A surface that mixes charged side chains with exposed hydrophobic ones poses an awkward problem: a binder has to cover the greasy parts without stranding a charge away from water. The target here, an OmpR/PhoB-type domain-containing protein from Sinorhizobium, presents such a surface across its helices and adjoining loops.

Target sequence: MRGCLTPAEIRVFDKLLASGPEGIAKVDLSIHLFGDLGTAESKMNRTAKLVSRIRQKLDRYGYHIQRNPPLKHGVYRLIPEAA

The starting binder, an antibody Fv: VH: QVQLQESGPGLVAPSQSLSITCTVSGFSNTFQSENWVRQPPGKGLEWLGMISFSGILHYNSALKSRLSISKDNSKSQVFLKMNSLHTDDTARYYCAREDAGSFQYWGQGTTVTVSS VL: DIVLTQSPASLSASVGETVTITCRASGNIEDYLAWYQQKQGKSPQLLVYYASSLADGVPSRFSGSGSGTQYSLKINSLQPDDFGSYYCQHDGDSYTFGGGTKLEIK

A model of the two together, with the target as the first chain:
């Protein structure tokens, strides 16, 4: 299946899943994924790239990623499609 | 300190199945994946597959049809099963814990010999 | 799939020399590359991650460098404990290892 998650994408999905309905700030997701690697801007850009790649794949897993929920700018969260 | 220990059968006949257990002890970061890597005698390292914190699987595409990875979080154990063994599957089998895309912690490995 | 090609496959050197081992990727891997040392009969040990960051406890005479498709591990002032095999590894669509470089005492 072309939409299979890669190891890096799985790390994003796992963290989003564990973050629950509160979601996770993009900055905190970047720290989870990369720690002290690279610059802050580089990590944020790579995080955005990974999130973008996953969006195309998540409909087959029954989820989508909400960006910037109401009153939560800069936050990502997983939304189950059956919810 | 995180420690990983593999336990396997040692000697297995061709066409049979291989089962290896990795037991994880010490402090655990719950967002890291558990991985299987093998090394045939005198040869290089080959990644076999992984199971993520939430249970998502990813396998080496060349071996996917023969591999099954699972875990039991209550026992801190990860399992590897490989079917339809051939003598080329003779190797030292490692479990390894990934952190940020590299393998920080390795078990000492267990040797599996596939021979008649 | 990314293929990693290490060179040389084997290398003989003396204590005190400086050596460089290379890892070439079949496509841009954006610094998602790690280096491991494996001494005879032992498990691999992480030396370098994200192309150039040293893992905890690794002596500063080890250094990683490179970008894009070309990466190197440099070992300054070789010590007796440095002989063994070295592997590069990429974190991409799957985890892949290079074929290895065996570093032998001359």
């Amino acid at each position: 299946m072309r939409g299979c998650l890669t190891p890096a994408e799985i790390r994003v999905f796992d963290k989003l899943l564990a973050s629950g309905p509160e979601g996770i700030a993009k900055v905190d997701l970047s720290i989870h994924l990369f720690g002290d690697l690279g610059t802050a801007e580089s990590k944020m850009n790579r995080t955005a790239k990974l999130v973008s790649r996953i969006r195309q794949k998540l409909d087959r897993y029954g989820y989508h990623i909400q960006r910037n929920p109401p009153l939560k700018h800069g936050v990502y969260r997983l939304i189950p499609e059956a919810a | 300190q995180v420690q990983l220990q593999e336990s396997g059968p040692g000697l297995v006949a061709p066409s049979q199945s291989l089962s290896i257990t990795c037991t994880v002890s010490g402090f655990s970061n719950t967002f890291q994946s558990e991985n299987w890597v093998r090394q045939p005698p005198g040869k290089g390292l080959e990644w076999l597959g992984m199971i993520s914190f939430s249970g998502i699987l990813h396998y080496n595409s060349a071996l996917k049809s023969r591999l099954s990875i699972s875990k039991d979080n209550s026992k801190s154990q990860v399992f590897l099963k490989m079917n339809s063994l051939h003598t080329d599957d003779t190797a030292r089998y490692y479990c390894a814990r990934e952190d940020a895309g590299s393998f920080q912690y390795w078990g000492q490995g267990t040797t599996v010999t596939v021979s008649s | 799939d990314i293929v990693l090609t290490q060179s040389p496959a084997s290398l003989s050197a003396s204590v005190g020399e400086t050596v460089t081992i290379t890892c070439r990727a079949s496509g841009n891997i954006e610094d998602y590359l790690a280096w491991y040392q494996q001494k005879q009969g032992k498990s691999p040990q992480l030396l370098v991650y994200y192309a150039s960051s040293l893992a905890d406890g690794v002596p500063s005479r080890f250094s990683g460098s490179g970008s894009g498709t070309q990466y190197s591990l440099k070992i300054n002032s070789l010590q007796p404990d440095d002989f063994g095999s070295y592997y590069c590894q990429h974190d991409g669509d799957s985890y892949t290892f290079g074929g290895g470089t065996k570093l032998e005492i001359k």

Every structure and binding outcome here is computed, and none is measured. H: and L: mark the binder's heavy and light chains, target residues have no prefix, and numbering is sequential along each chain. Each trial mutates the baseline, the best design so far.

Trial 1 makes H:S54→A/H:G55→E/L:G92→Y. In CDR-H2, H:S54 hydrogen-bonds to D14 through both hydroxyl and backbone, while H:G55 has no lasting contact; L:G92, in CDR-L3, grazes T6 and P7. All told, the variant is predicted to bind more strongly, and it becomes the baseline. H:A54 keeps the backbone bond and packs against F13, while the other two add no contact. The hydrophobic gain may outweigh the lost hydroxyl, but no mutation can be credited alone.

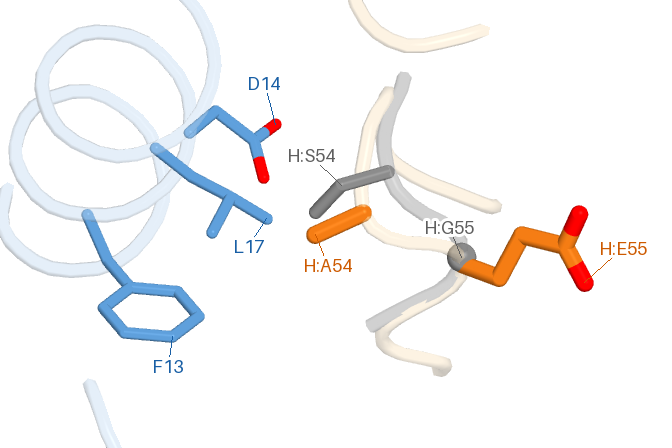
H:S54→A/H:G55→E beside F13, D14 and L17, with old side chains gray, new ones orange and target residues blue. These views use one predicted model apiece and draw its polar contacts as dashes; the text goes by what most predictions agree on, which may be fewer bonds.

Trial 2 is H:F31→I in CDR-H1, where the ring currently rests on A18. With isoleucine, the binder appears in the model to hold the target more tightly, so the mutation stays. H:I31 lies against K15 and H32, suggesting that a compact, branched side chain fits better between them.

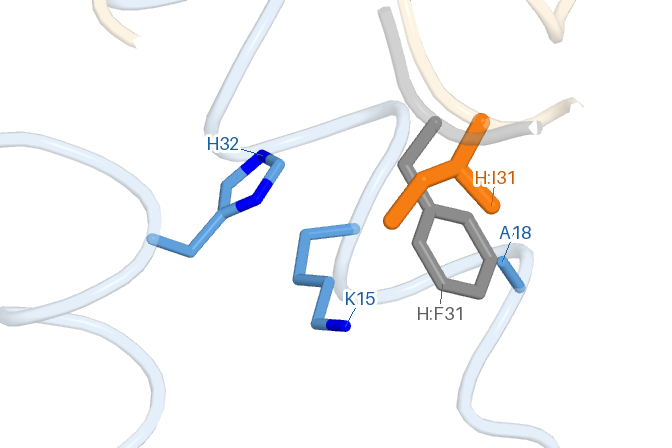
H:F31→I with K15, A18 and H32.

Trial 3 tries L:Y49→E/L:D93→N. The framework tyrosine only brushes F34 and G35, as the CDR-L3 aspartate does P7. What the pair produces is far weaker predicted binding, and it is discarded. No reliable bound arrangement emerges, and such faint original contacts do not explain the loss.

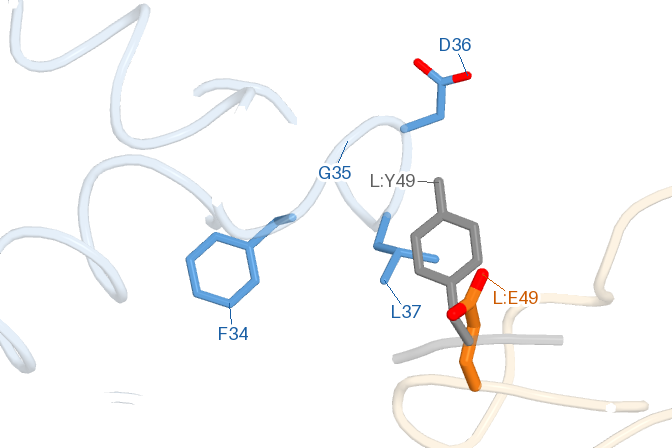
L:Y49→E near F34, G35, D36 and L37.

Trial 4 makes two reversions, H:I31→F/H:A54→S, at residues packed against K15 and H32 and against F13, respectively. The prediction marks this as probably a worse binder, and the baseline stands. The ring returns to A18, the serine trades F13 for its hydroxyl bond to D14, and H:F53 loses L17 and A18. Given trial 2, the phenylalanine likely bears some of the cost.

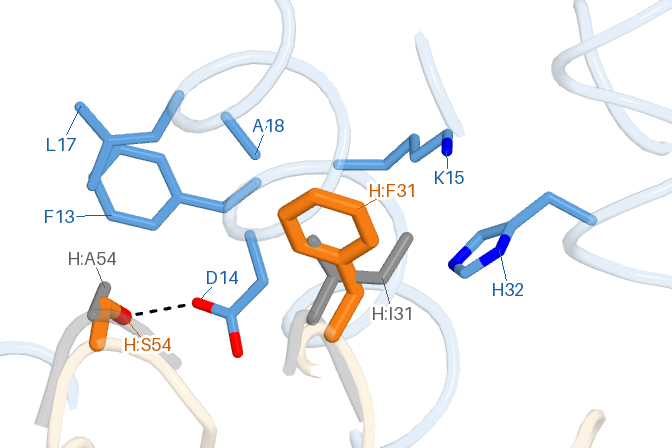
H:I31→F/H:A54→S among F13, D14, K15, A18 and H32.

Trial 5, H:I31→N/L:Y92→H, replaces the same isoleucine along with a tyrosine that skims T6 and P7. Overall, the variant is computed to bind more weakly and is dropped. H:N31 touches A18 instead of K15 and H32, while L:H92 remains peripheral. Losing hydrophobic packing at H:31 is a plausible cause, though not an isolated one.

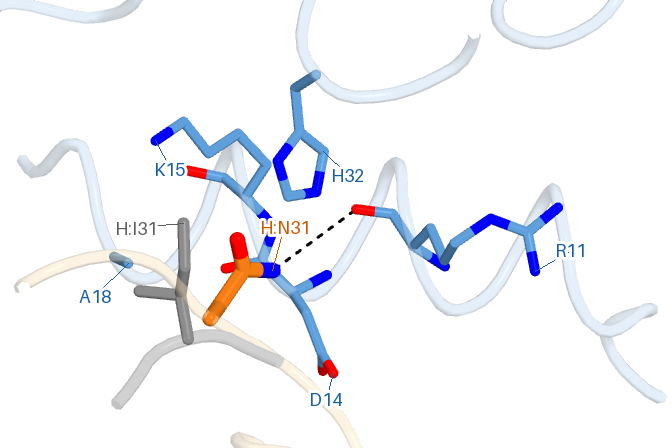
H:I31→N with D14, K15, A18 and H32.

Trial 6 is L:Y32→N in CDR-L1, whose ring lies against A8 and F34. With asparagine, the modelled binder holds less tightly, so tyrosine stays. L:N32 makes no persistent contact, and neighboring L:D31 loses its salt bridge to R46. The ring probably both covers a hydrophobic patch and steadies the loop.

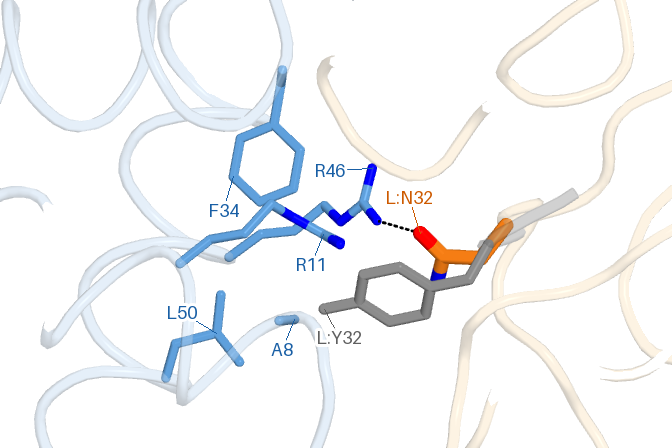
L:Y32→N with A8, F34 and R46.

Trial 7, L:D31→M, replaces the aspartate that pairs with R46. The result is weaker predicted binding, and the baseline is unchanged. Methionine finds no stable partner and no other contact changes, which points to the salt bridge itself as valuable.

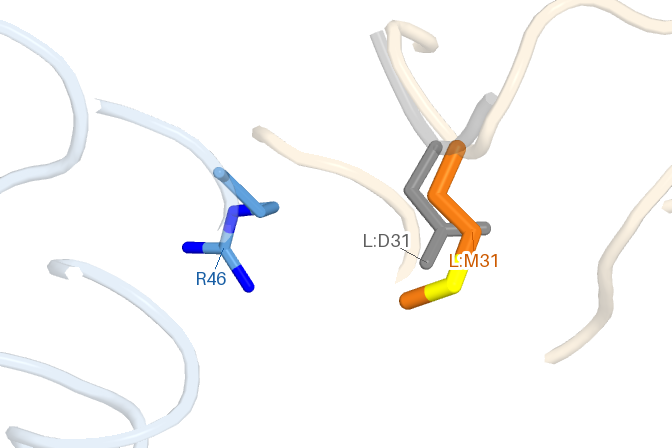
L:D31→M beside R46.

Trial 8 combines H:F53→R/L:Y50→D. H:F53 packs against D14, L17 and A18 and bonds to D14 through its backbone; L:Y50, in CDR-L2, leans on F34 and R46 and hydrogen-bonds to the latter. This reads computationally as a far worse binder and is set aside. The model cannot place it with confidence. Swapping two packed rings for charges may be too costly, but their shares cannot be separated.

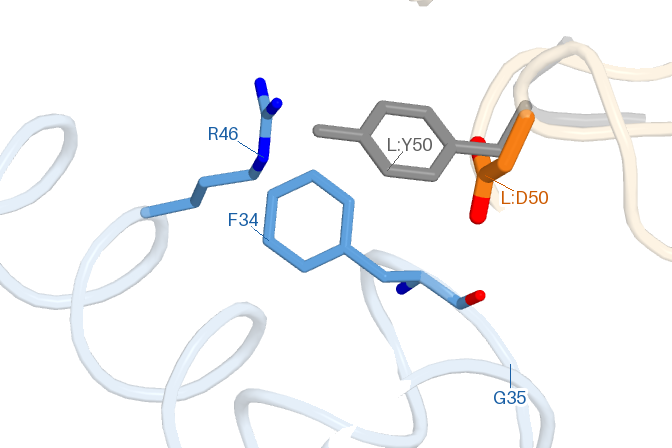
L:Y50→D, laid onto the earlier design's pose, near F34, G35 and R46.

Trial 9 is L:Y95→M in CDR-L3, where the ring sits on P7. All told, the variant is predicted to bind far more weakly and is not kept. Methionine still touches P7, and small shifts elsewhere hardly explain so large a drop. Proline often stacks well on aromatic rings, and the tyrosine bonds to R11 in the starting model, so either feature may be missed.

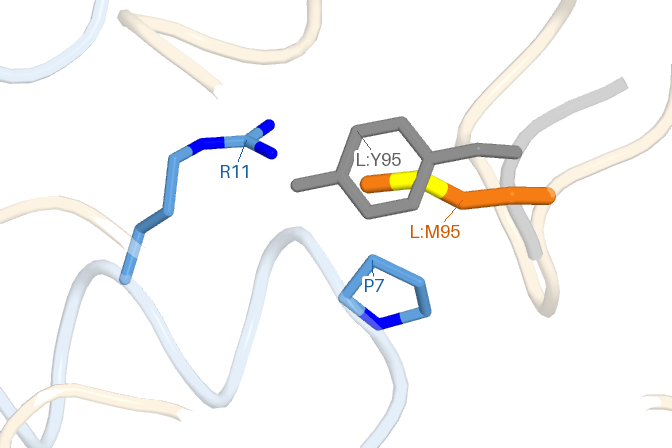
L:Y95→M with P7 and R11.

Trial 10, H:I31→F/L:D93→R, changes the isoleucine on K15 and H32 and the aspartate at the edge of P7. With both, the binder is expected to hold far less tightly, and neither is retained. There is no trustworthy pose to inspect. Earlier designs dock with H:F31, so I suspect the charge reversal, especially as trial 3 also removes L:D93, but that residue is never changed alone.

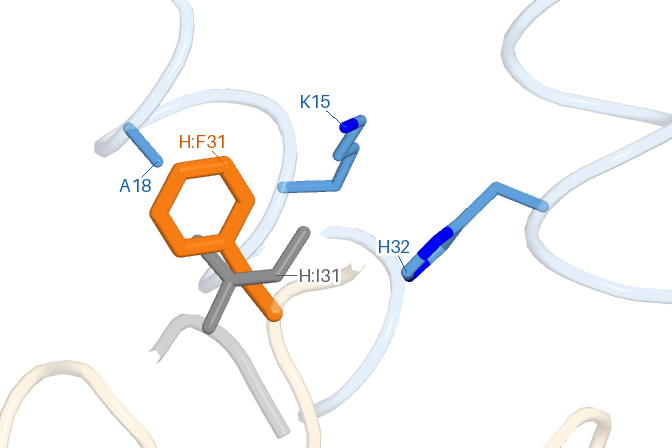
H:I31→F with K15, A18 and H32.

Trial 11 makes H:H58→L in CDR-H2, where histidine contacts P7. What leucine produces is tighter predicted binding, and it joins the baseline. It keeps P7 and also reaches I10, although H:F53 loses L17. An aliphatic side chain seems a better match for this nonpolar pair.

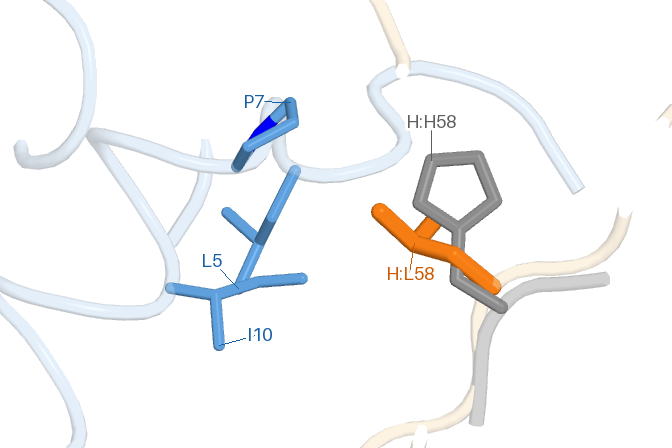
H:H58→L with L5, P7 and I10.

Trial 12 is H:E98→P/L:Y50→R. The CDR-H3 glutamate packs against R11 and forms a salt bridge with it, while the tyrosine engages F34 and R46. The calculation rates this as probably a better binder, and both mutations carry forward. H:P98 has no consistent contact, whereas L:R50 keeps the F34 packing and hydrogen-bonds to the backbone of F34 and L37. Arginine suits exposed carbonyls, and proline may stiffen CDR-H3; either could offset the lost salt bridge.

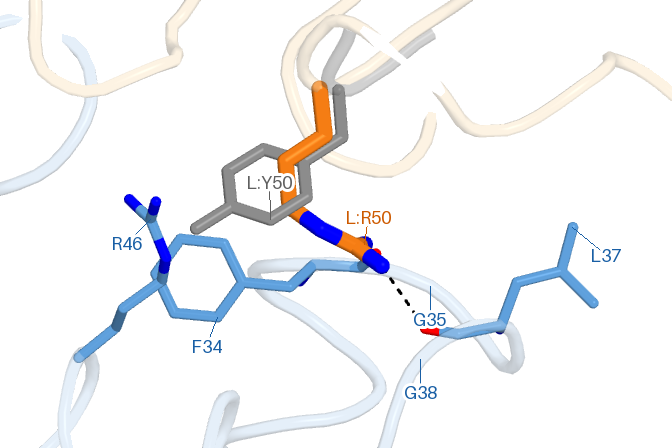
L:Y50→R with F34, G35, L37 and R46.

Trial 13 tries H:G101→E/L:R50→Y, replacing that backbone-binding arginine and a CDR-H3 glycine that scarcely meets R11 and L33. On balance, the variant is modelled as binding more weakly, so the baseline holds. H:E101 packs against F34 and pairs with R46, and the tyrosine returns to R46, but the arginine's backbone bonds vanish and L:Y32 leaves F34. The new contacts apparently do not repay those displaced.

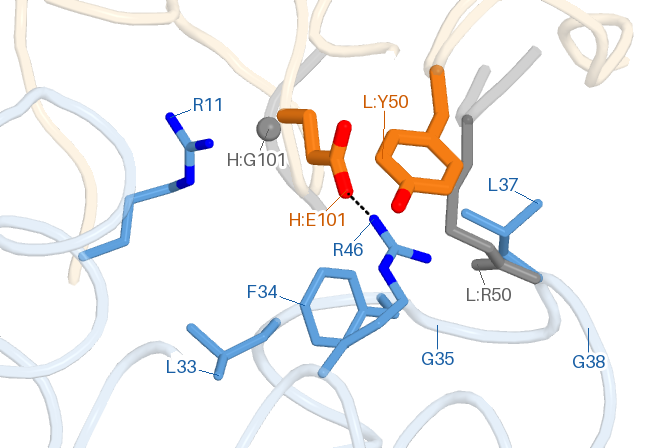
H:G101→E/L:R50→Y among R11, L33, F34, L37 and R46.

Trial 14 is L:Y95→H, where the tyrosine now both covers P7 and hydrogen-bonds to R11. With histidine, the predicted grip is looser, and tyrosine is retained. The smaller ring keeps P7 but loses R11, presumably for lack of reach.

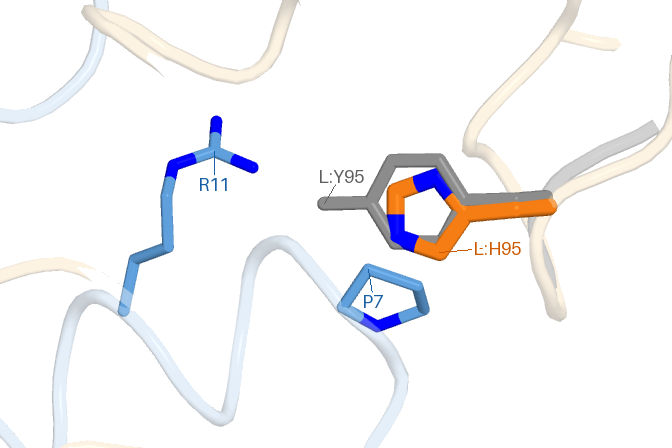
L:Y95→H with P7 and R11.

Trial 15, H:G101→Y, changes only the glycine near R11 and L33. What it produces is weaker computed binding, and it is rejected. The tyrosine packs against F34 and bonds to the G35 backbone, but H:A100 and L:Y32 lose F34, as does the backbone bond from L:R50. As with glutamate, a side chain here seems to crowd out the existing partners of F34.

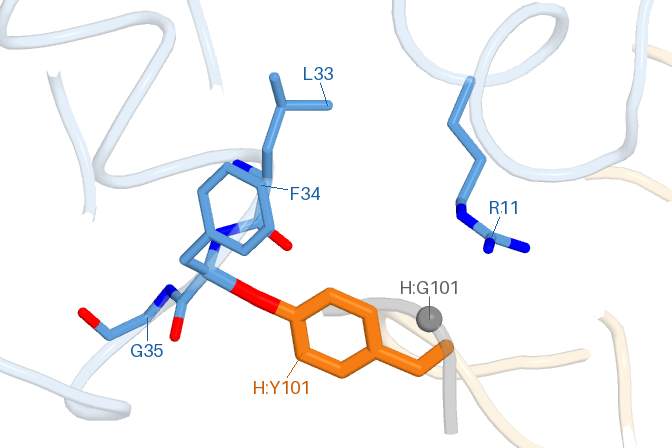
H:G101→Y with R11, L33, F34 and G35.

The best design is therefore that of trial 12, carrying H:F31→I/H:S54→A/H:G55→E/H:H58→L/H:E98→P/L:Y50→R/L:G92→Y. It is predicted to bind far better than the start, with a confidently modelled interface.

Final sequence: VH: QVQLQESGPGLVAPSQSLSITCTVSGFSNTIQSENWVRQPPGKGLEWLGMISFAEILLYNSALKSRLSISKDNSKSQVFLKMNSLHTDDTARYYCARPDAGSFQYWGQGTTVTVSS VL: DIVLTQSPASLSASVGETVTITCRASGNIEDYLAWYQQKQGKSPQLLVYRASSLADGVPSRFSGSGSGTQYSLKINSLQPDDFGSYYCQHDYDSYTFGGGTKLEIK

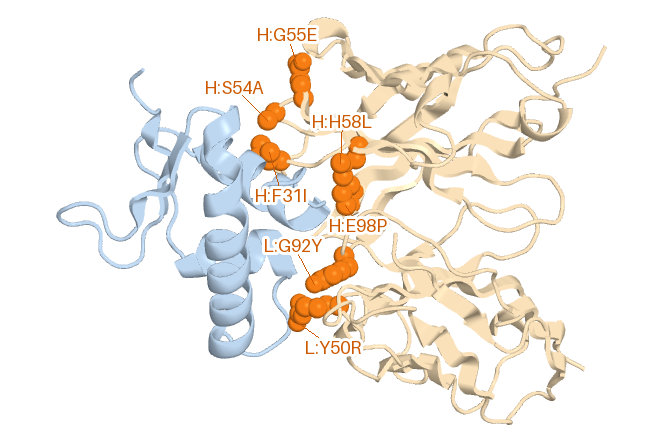
The whole final complex, with the target pale blue, the binder pale orange and side chains that differ from the start as orange spheres.

The predictions favor a largely hydrophobic heavy-chain face along the helix from P7 to A18: H:M50, H:I56 and H:L58 around I10, H:A54 on F13, and H:F53 on A18. Within it, D14 is satisfied by the H:S52 hydroxyl and the CDR-H2 backbone. Isoleucine is preferred to phenylalanine at H:31, although its partners vary and end up as D14 and A18.

On the light chain, they favor tyrosines at L:32, for A8 and F34, and L:95, for P7 and R11. Acids meet the target's bases: L:D31 with R46, L:E30 with K49 and R53, and L:D91 with R11. L:R50 on the loop backbone is favored in company with H:P98. They argue against replacing those tyrosines, neutralizing L:D31 or adding bulk at H:101 and, less certainly because the mutations come in pairs, against removing L:D93, putting acids at L:49 or L:50, or placing arginine at H:53.